A phenylalanine on a strand of the target, a DUF1918 domain-containing protein from Natronomonas, offers its ring to both chains of an antibody Fv. Around it lie other hydrophobic side chains and loops bearing acidic residues.

Target sequence: MFEAFERGDRVEISYLSDRSGGEVSRTGTVLQVPESEGKRGFFVQTDEDQLTGVMGGRVYSLSVGTDDGDRTVQRKTYLGDLEDVTAA

Starting Fv: VH: EVQLVESGGGLVQPGGSLRLSCAASGFTFSDYAMNWVRQAPGKGLEWVSYIKSDGSTIYYADSVKGRFTISRDNAKNSLYLQMNSLRAEDTAVYYCARSGGGKPVLVKIRAFGYWGQGTLVTVSS VL: DIVMTQSPLSLPVTPGEPASISCRSSQSLVDEFLFSRLDWYLQKPGQSPQLLIYLASYRFSGVPDRFSGSGSGTDFTLKISRVEAEDVGVYYCMQSLEGYTFGQGTRLEIK

The prefixes H: and L: mark the antibody's heavy and light chains, each numbered sequentially, while target residues have no prefix. The phenylalanine is F43, which CDR-H3 and CDR-L1 both contact. The heavy chain also meets D67 and D68, and CDR-L1 lies along the loop from P34 to E37.

Every structure here, and every gain, loss or tie, is a computed estimate rather than a measurement. Each variant is compared with the parent, the best design so far.

## Variant 1

The first substitutions are H:V105L and L:V30Y. In CDR-H3, H:V105 rests on Q32 and hydrogen-bonds to it through its backbone. In CDR-L1, L:V30 lies against S36 and E37.

The variant scores far below the parent, and no reliable pose emerges. Both new side chains are larger, so crowding at either position is plausible.

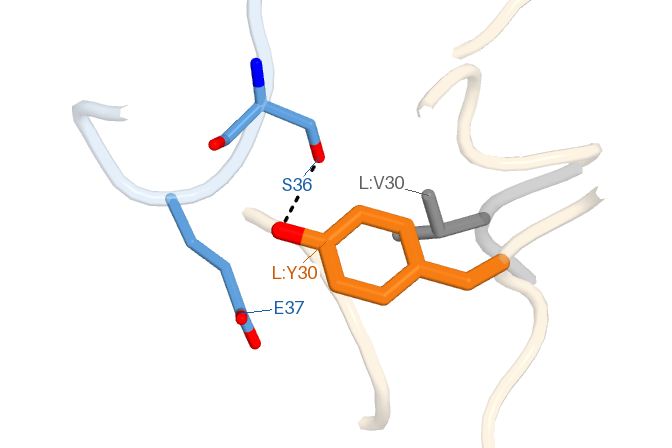
L:V30Y beside S36 and E37, with the old side chain gray, the new one orange and target residues blue. Throughout, dashed lines are the polar contacts of just the one model drawn; some don't hold up in repeat predictions, and the text doesn't count them.

## Variant 2

H:L106V shortens a CDR-H3 leucine that touches F43, L51 and V64 and pairs backbones with V73. It comes with L:S28G, at a serine that grazes E37.

The pair is predicted to weaken binding. Valine keeps the leucine's contacts except V64, glycine makes none, and CDR-L1 loses its hold on E37 and K76. A new backbone hydrogen bond from H:I109 to D70 apparently cannot offset the shorter side chain or the loosened loop.

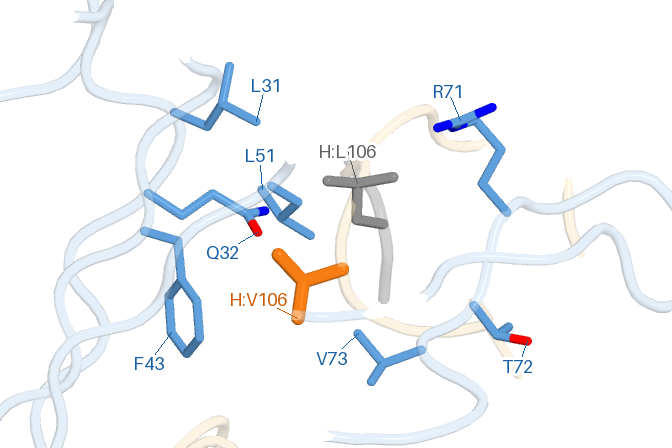
H:L106V among F43, L51 and V73.

## Variant 3

This variant combines H:G101S, H:K108S and L:L34F. H:G101 only brushes D70, whereas H:K108, also in CDR-H3, forms salt bridges with D67 and D68. L:L34 nestles against P34, R40 and M55, its backbone bonded to S36.

The calculation disfavors the combination and yields no dependable pose. Removing a positive charge beside the aspartates is a likely cost, though the bulkier phenylalanine could also interfere.

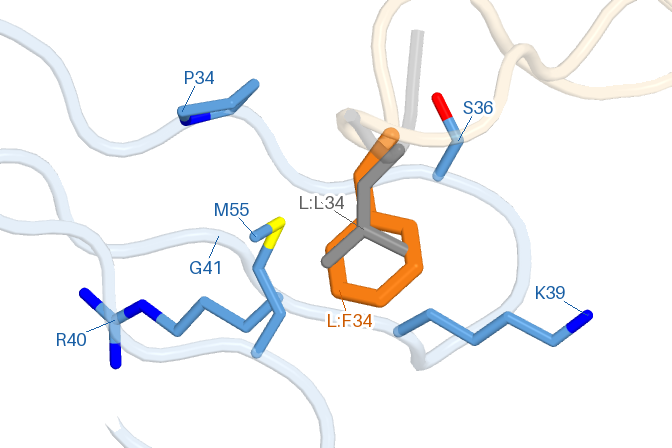
L:L34F near P34, S36, R40 and M55.

## Variant 4

H:Y32K in CDR-H1 and L:Y100F in CDR-L3 replace tyrosines that have no lasting contact with the target.

This variant is a far better predicted binder and becomes the parent, carrying both substitutions forward. H:K32 forms a salt bridge with D70, while L:F100 stays out of contact. H:K52 gains a bridge to D68 and the H:L106 backbone bonds to Q32, although H:Y50 releases D68. Added positive charge facing the acidic loop is the likeliest explanation, but neither substitution is tested alone.

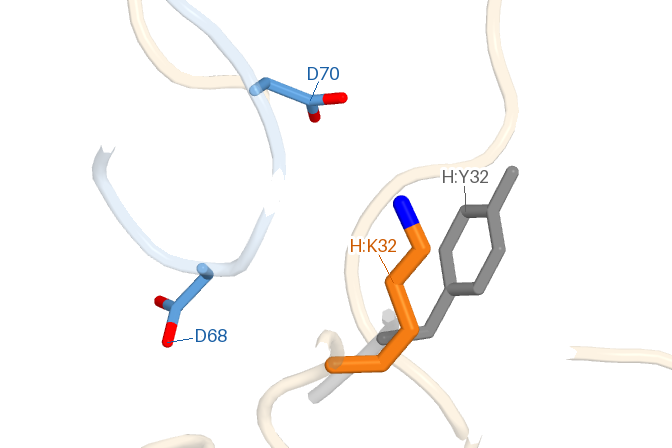
H:Y32K with D68 and D70.

## Variant 5

H:V105P and H:R110Y both alter CDR-H3. In the new parent, H:V105 only skims Q32, R71 and T72, and H:R110 has no stable partner.

The variant scores level with the parent, which is retained. The proline backbone bonds to Q32 as H:L106 gives up its own bond there, and the tyrosine makes no contact. This looks like an even exchange.

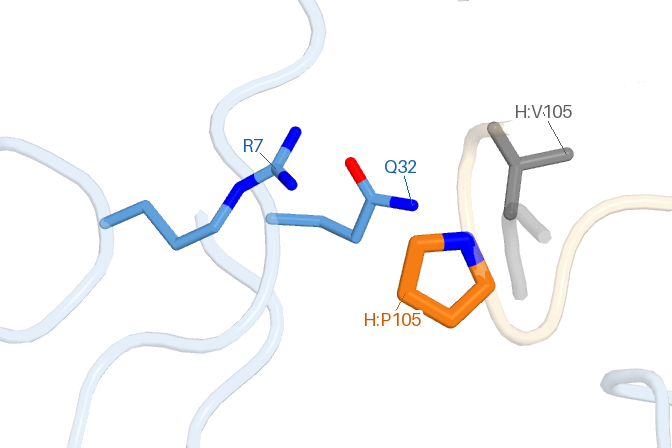
H:V105P with R7 and Q32.

## Variant 6

H:K52H replaces the CDR-H2 lysine that bridges to D67 and D68. L:S36K replaces a CDR-L1 serine hydrogen-bonded to the target's S36.

The result underperforms the parent in silico. Histidine, mostly neutral, offers the aspartates only hydrogen bonds. L:K36 touches S36 and bonds to the E35 backbone, but the framework residue L:S72 lets go of S36 and E37. Either the lost charge or this rearrangement could be responsible.

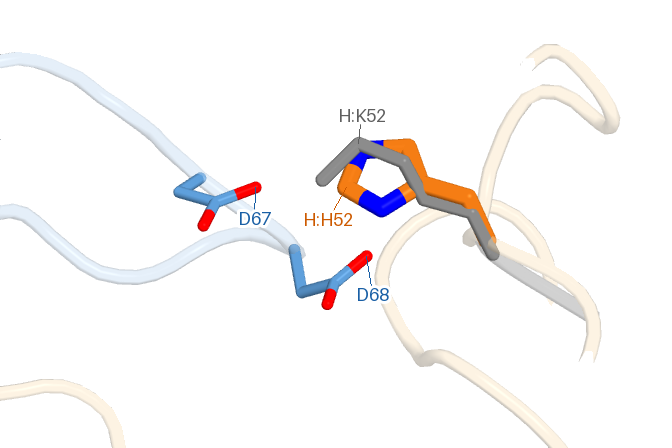
H:K52H facing D67 and D68.

## Variant 7

Next come H:D31T and H:Y50S. H:D31 in CDR-H1 leans on G69 and pairs backbones with it, while H:Y50 in CDR-H2 now has only a glancing contact with D68.

Predicted binding is essentially unchanged, so the parent stays. Threonine preserves the backbone bond, serine makes no contact, and H:A33 settles against D68. The bridges from H:K32 to D70 and H:K52 to D68 disappear, which suggests that neither is indispensable.

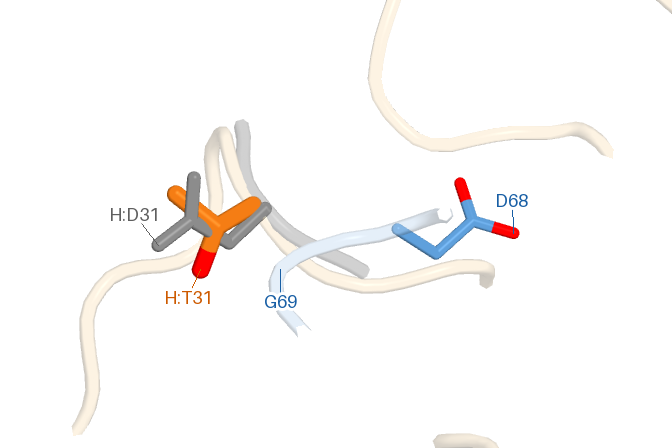
H:D31T beside D68 and G69.

## Variant 8

H:S30K changes a CDR-H1 residue that is out of contact. L:L34G removes the side chain lying on P34 and M55, at a position whose backbone bonds to S36.

This variant is a poorer predicted binder. The lysine finds no partner, glycine merely brushes P34, E35 and S36, and L:S36 loses its hydrogen bond. Lost hydrophobic packing is the probable cause, perhaps compounded by glycine's flexibility.

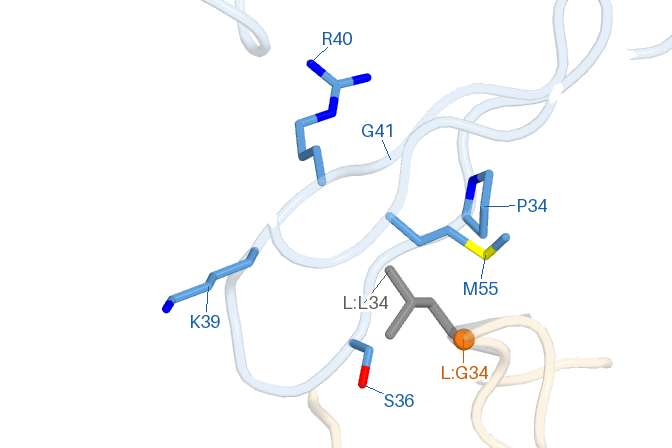
L:L34G near P34, S36 and M55.

## Variant 9

H:D31R, H:S53N and H:V107L touch every heavy-chain CDR. H:D31 pairs with G69, H:S53 sits against D68 and bonds to it through both backbone and side chain, and H:V107 contacts F43.

Together they are predicted to weaken binding sharply, leaving no trustworthy pose. Each enlarges a residue already touching the target, so poor fit may outweigh any attraction between arginine and the acidic loop.

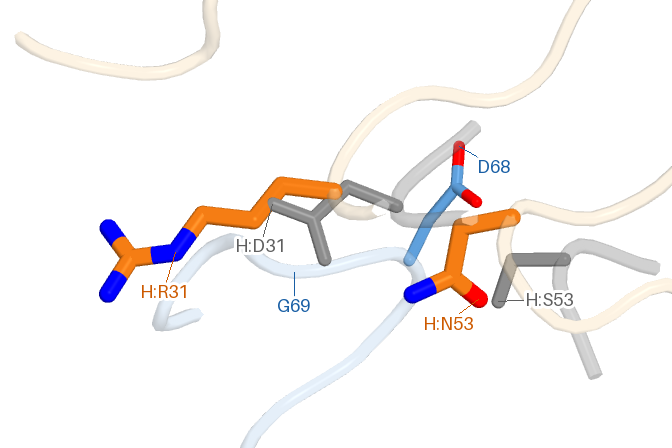
H:S53N and H:D31R around D68 and G69.

## Variant 10

H:S53N returns, now with H:A33K and L:F35S. H:S53 bonds to D68, H:A33 in CDR-H1 hardly reaches it, and L:F35 in CDR-L1 covers P34.

The calculation has no clear preference, and the parent is kept. H:K33 bridges to D67 and D68, and H:K32 turns from D70 to D68. However, H:N53 loses contact, L:S35 only grazes S36, H:K52 releases D67, and H:D31 loses its bond to G69. The new lysine seems to redistribute interactions more than add to them. Evidently H:S53N can be tolerated in some combinations.

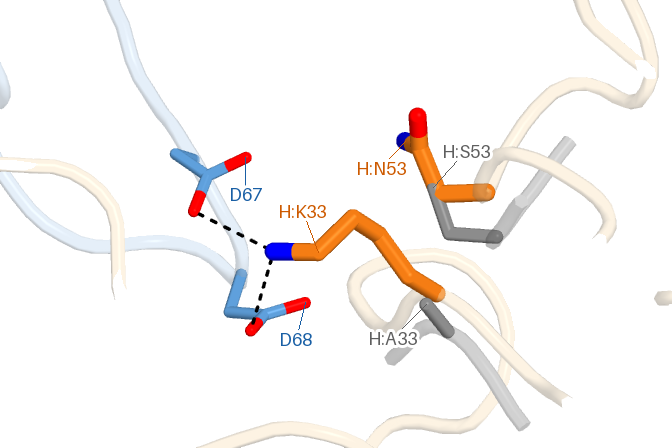
H:A33K and H:S53N with D67 and D68.

## Variant 11

H:V107H and L:F33M both replace neighbors of F43. L:F33, in CDR-L1, also rests on V73 and K76.

The variant underperforms by a wide margin in silico. Methionine reaches F43, M55 and V73 but misses K76. Histidine leaves F43 and pairs backbones with R71, while H:L106 loses its pairing with V73 and H:K32 its bridge to D70. CDR-H3 appears to shift along the strand, possibly because a polar ring suits the hydrophobic patch poorly. Losing the light chain's ring may also matter.

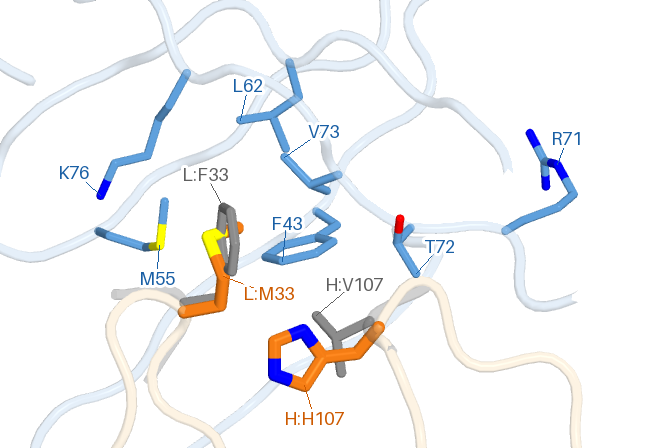
L:F33M and H:V107H around F43, M55, R71, V73 and K76.

## Variant 12

L:V30H and L:E32M both lie in CDR-L1. The valine touches S36 and E37, and the glutamate's backbone bonds to K76.

This pair scores below the parent. Histidine keeps S36 but loses E37, while methionine retains the backbone bond and adds packing against K76. H:L106 also loses its bond to Q32. A poorer fit at L:30, or the removal of a negative charge near K76, could explain the decline.

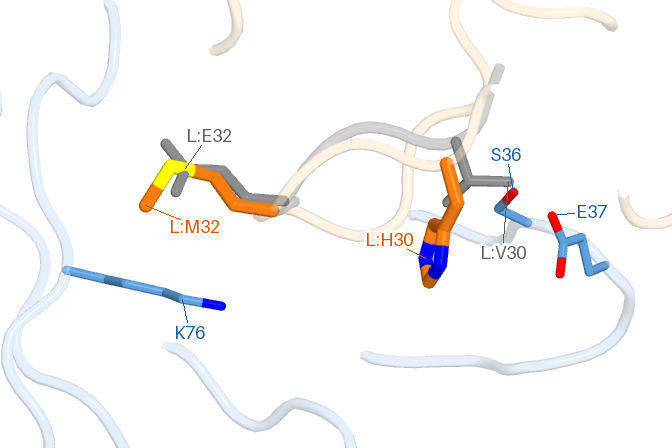
L:E32M and L:V30H with S36, E37 and K76.

## Variant 13

H:K52I removes the charge paired with D67 and D68. Alongside it, L:L34V and L:F35L shrink side chains that cover P34, the leucine also reaching M55.

The calculation strongly disfavors this variant, and its pose is unresolved. Isoleucine cannot form salt bridges and the smaller residues may cover P34 less well, so both chains could be losing their grip.

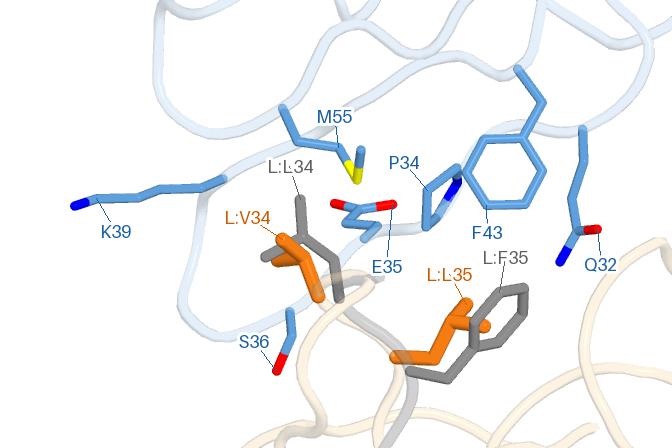
L:L34V and L:F35L near P34, S36 and M55.

## Variant 14

H:K52Y is paired with L:V30H. The lysine bridges to D67 and D68, and the valine contacts S36 and E37.

The outcome is a much poorer predicted binder. Tyrosine hydrogen-bonds to D67 and lies against D68, but H:S53 loses part of its hold on D68 and H:D31 its bond to G69. Histidine again misses E37. Since the drop exceeds that of variant 12, which shares L:V30H, a bulky neutral ring probably suits the acidic loop badly.

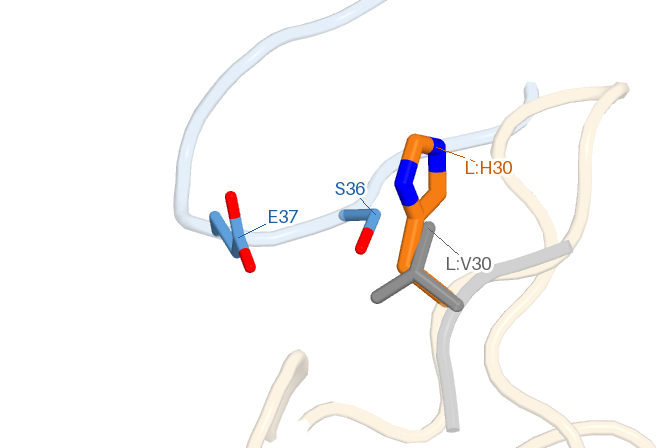
L:V30H beside S36 and E37.

## Variant 15

Here H:K103I and H:V105P in CDR-H3 join L:F33Y. H:K103 has no regular partner, H:V105 skims Q32, R71 and T72, and L:F33 rests on F43, V73 and K76.

The combination is predicted to strengthen binding, and all three substitutions pass into the new parent. Tyrosine keeps the ring's contacts and adds M55. Isoleucine touches nothing and proline only brushes Q32, but H:P104 between them now lies on D70 and T72. H:L106 trades its bond to Q32 for packing. Fuller aromatic contact or a stiffer CDR-H3 may be at work, although H:V105P brought no gain in variant 5's pairing.

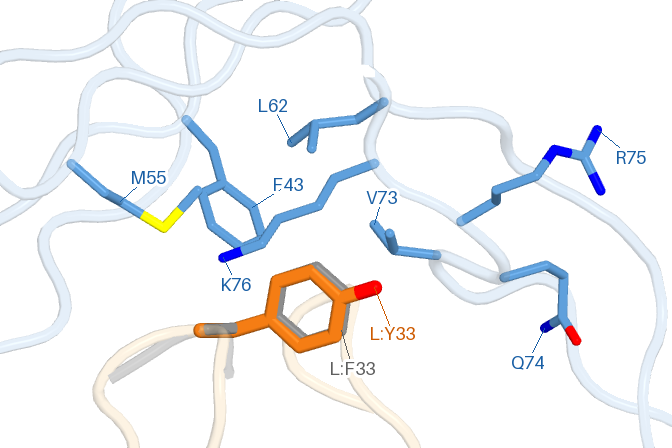
L:F33Y among F43, M55, V73 and K76.

## Variant 16

The substitutions are H:S53Y, H:P104S and L:F35D. H:S53 bonds to D68, H:P104 lies on D70 and T72, and L:F35 covers P34.

The variant scores well below the parent, by a large margin and without a credible pose. Tyrosine may crowd D68, serine may loosen CDR-H3, and aspartate brings negative charge toward an already acidic loop. These effects cannot be separated.

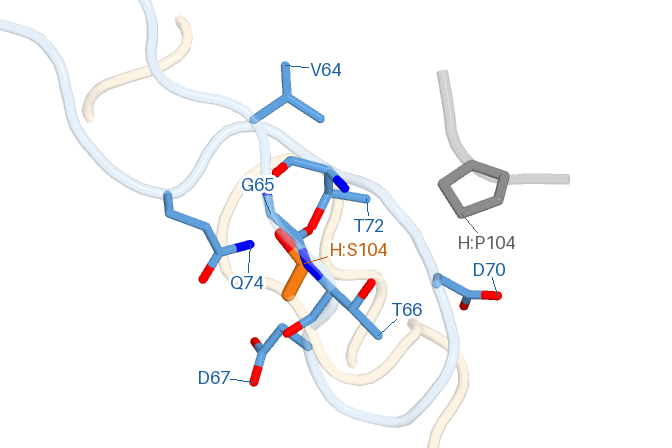
H:P104S near D67, D70 and T72, with the variant laid onto the parent's pose.

## Variant 17

H:A33Y enlarges a residue at the edge of D68. L:Y33V removes the ring spanning F43, M55, V73 and K76.

The pair is heavily disfavored by the calculation, which finds no convincing pose. Valine is probably too short to span the patch, and tyrosine may be too broad beside D68.

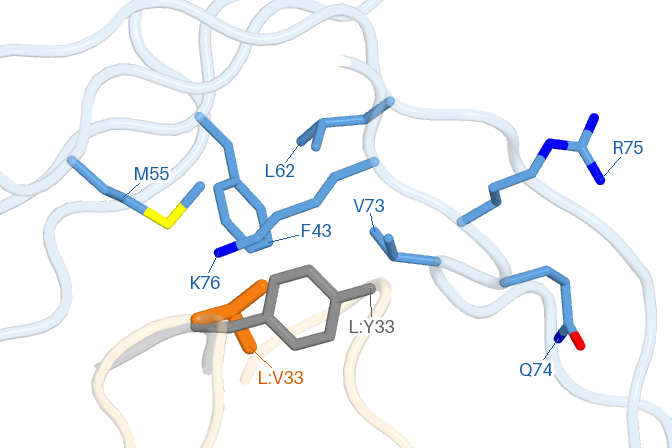
L:Y33V with F43, M55, V73 and K76.

## What the predictions favor

The best design is variant 15, carrying H:Y32K, H:K103I, H:V105P, L:F33Y and L:Y100F. It is a far better predicted binder than the starting Fv, with a confidently modelled interface.

Final Fv: VH: EVQLVESGGGLVQPGGSLRLSCAASGFTFSDKAMNWVRQAPGKGLEWVSYIKSDGSTIYYADSVKGRFTISRDNAKNSLYLQMNSLRAEDTAVYYCARSGGGIPPLVKIRAFGYWGQGTLVTVSS VL: DIVMTQSPLSLPVTPGEPASISCRSSQSLVDEYLFSRLDWYLQKPGQSPQLLIYLASYRFSGVPDRFSGSGSGTDFTLKISRVEAEDVGVYYCMQSLEGFTFGQGTRLEIK

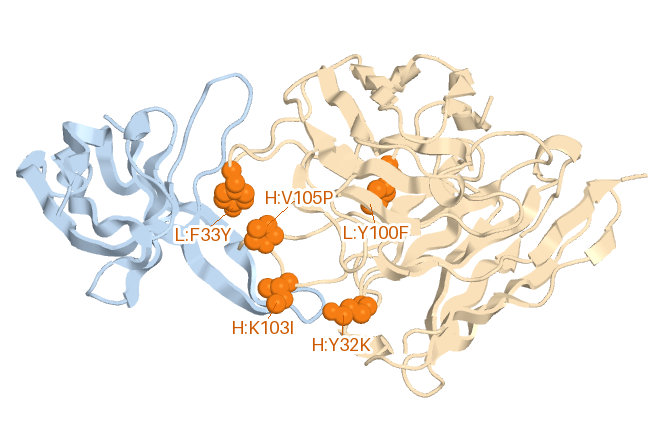
The final complex, with the target pale blue, the binder pale orange and side chains that differ from the start as orange spheres.

Because substitutions always come in groups, the preferences at single positions are inferences. At the acidic stretch of D67, D68 and D70, the predictions favor lysines at H:32, H:52 and H:108, with a small hydrogen-bonding serine at H:53. Every variant that replaces H:K52 or H:K108 fares worse, yet further lysines at H:30 or H:33 bring no gain in the combinations tried.

Around F43, they favor hydrophobic contact: leucine at H:106, its backbone paired with V73, valine at H:107, and an aromatic ring at L:33 reaching M55, V73 and K76. Nearby, H:P104 lies on D70 and T72. Along the loop from P34 to E37, they favor a compact valine at L:30 and leucine at L:34, supported by L:F35 and hydrogen bonds from L:S36 and L:S72.

The changes to avoid, on this computed evidence, are neutralizing the lysines that face D67 and D68, placing bulky rings beside those aspartates or at L:30, and trimming the hydrophobic side chains at H:106, L:33 and L:34.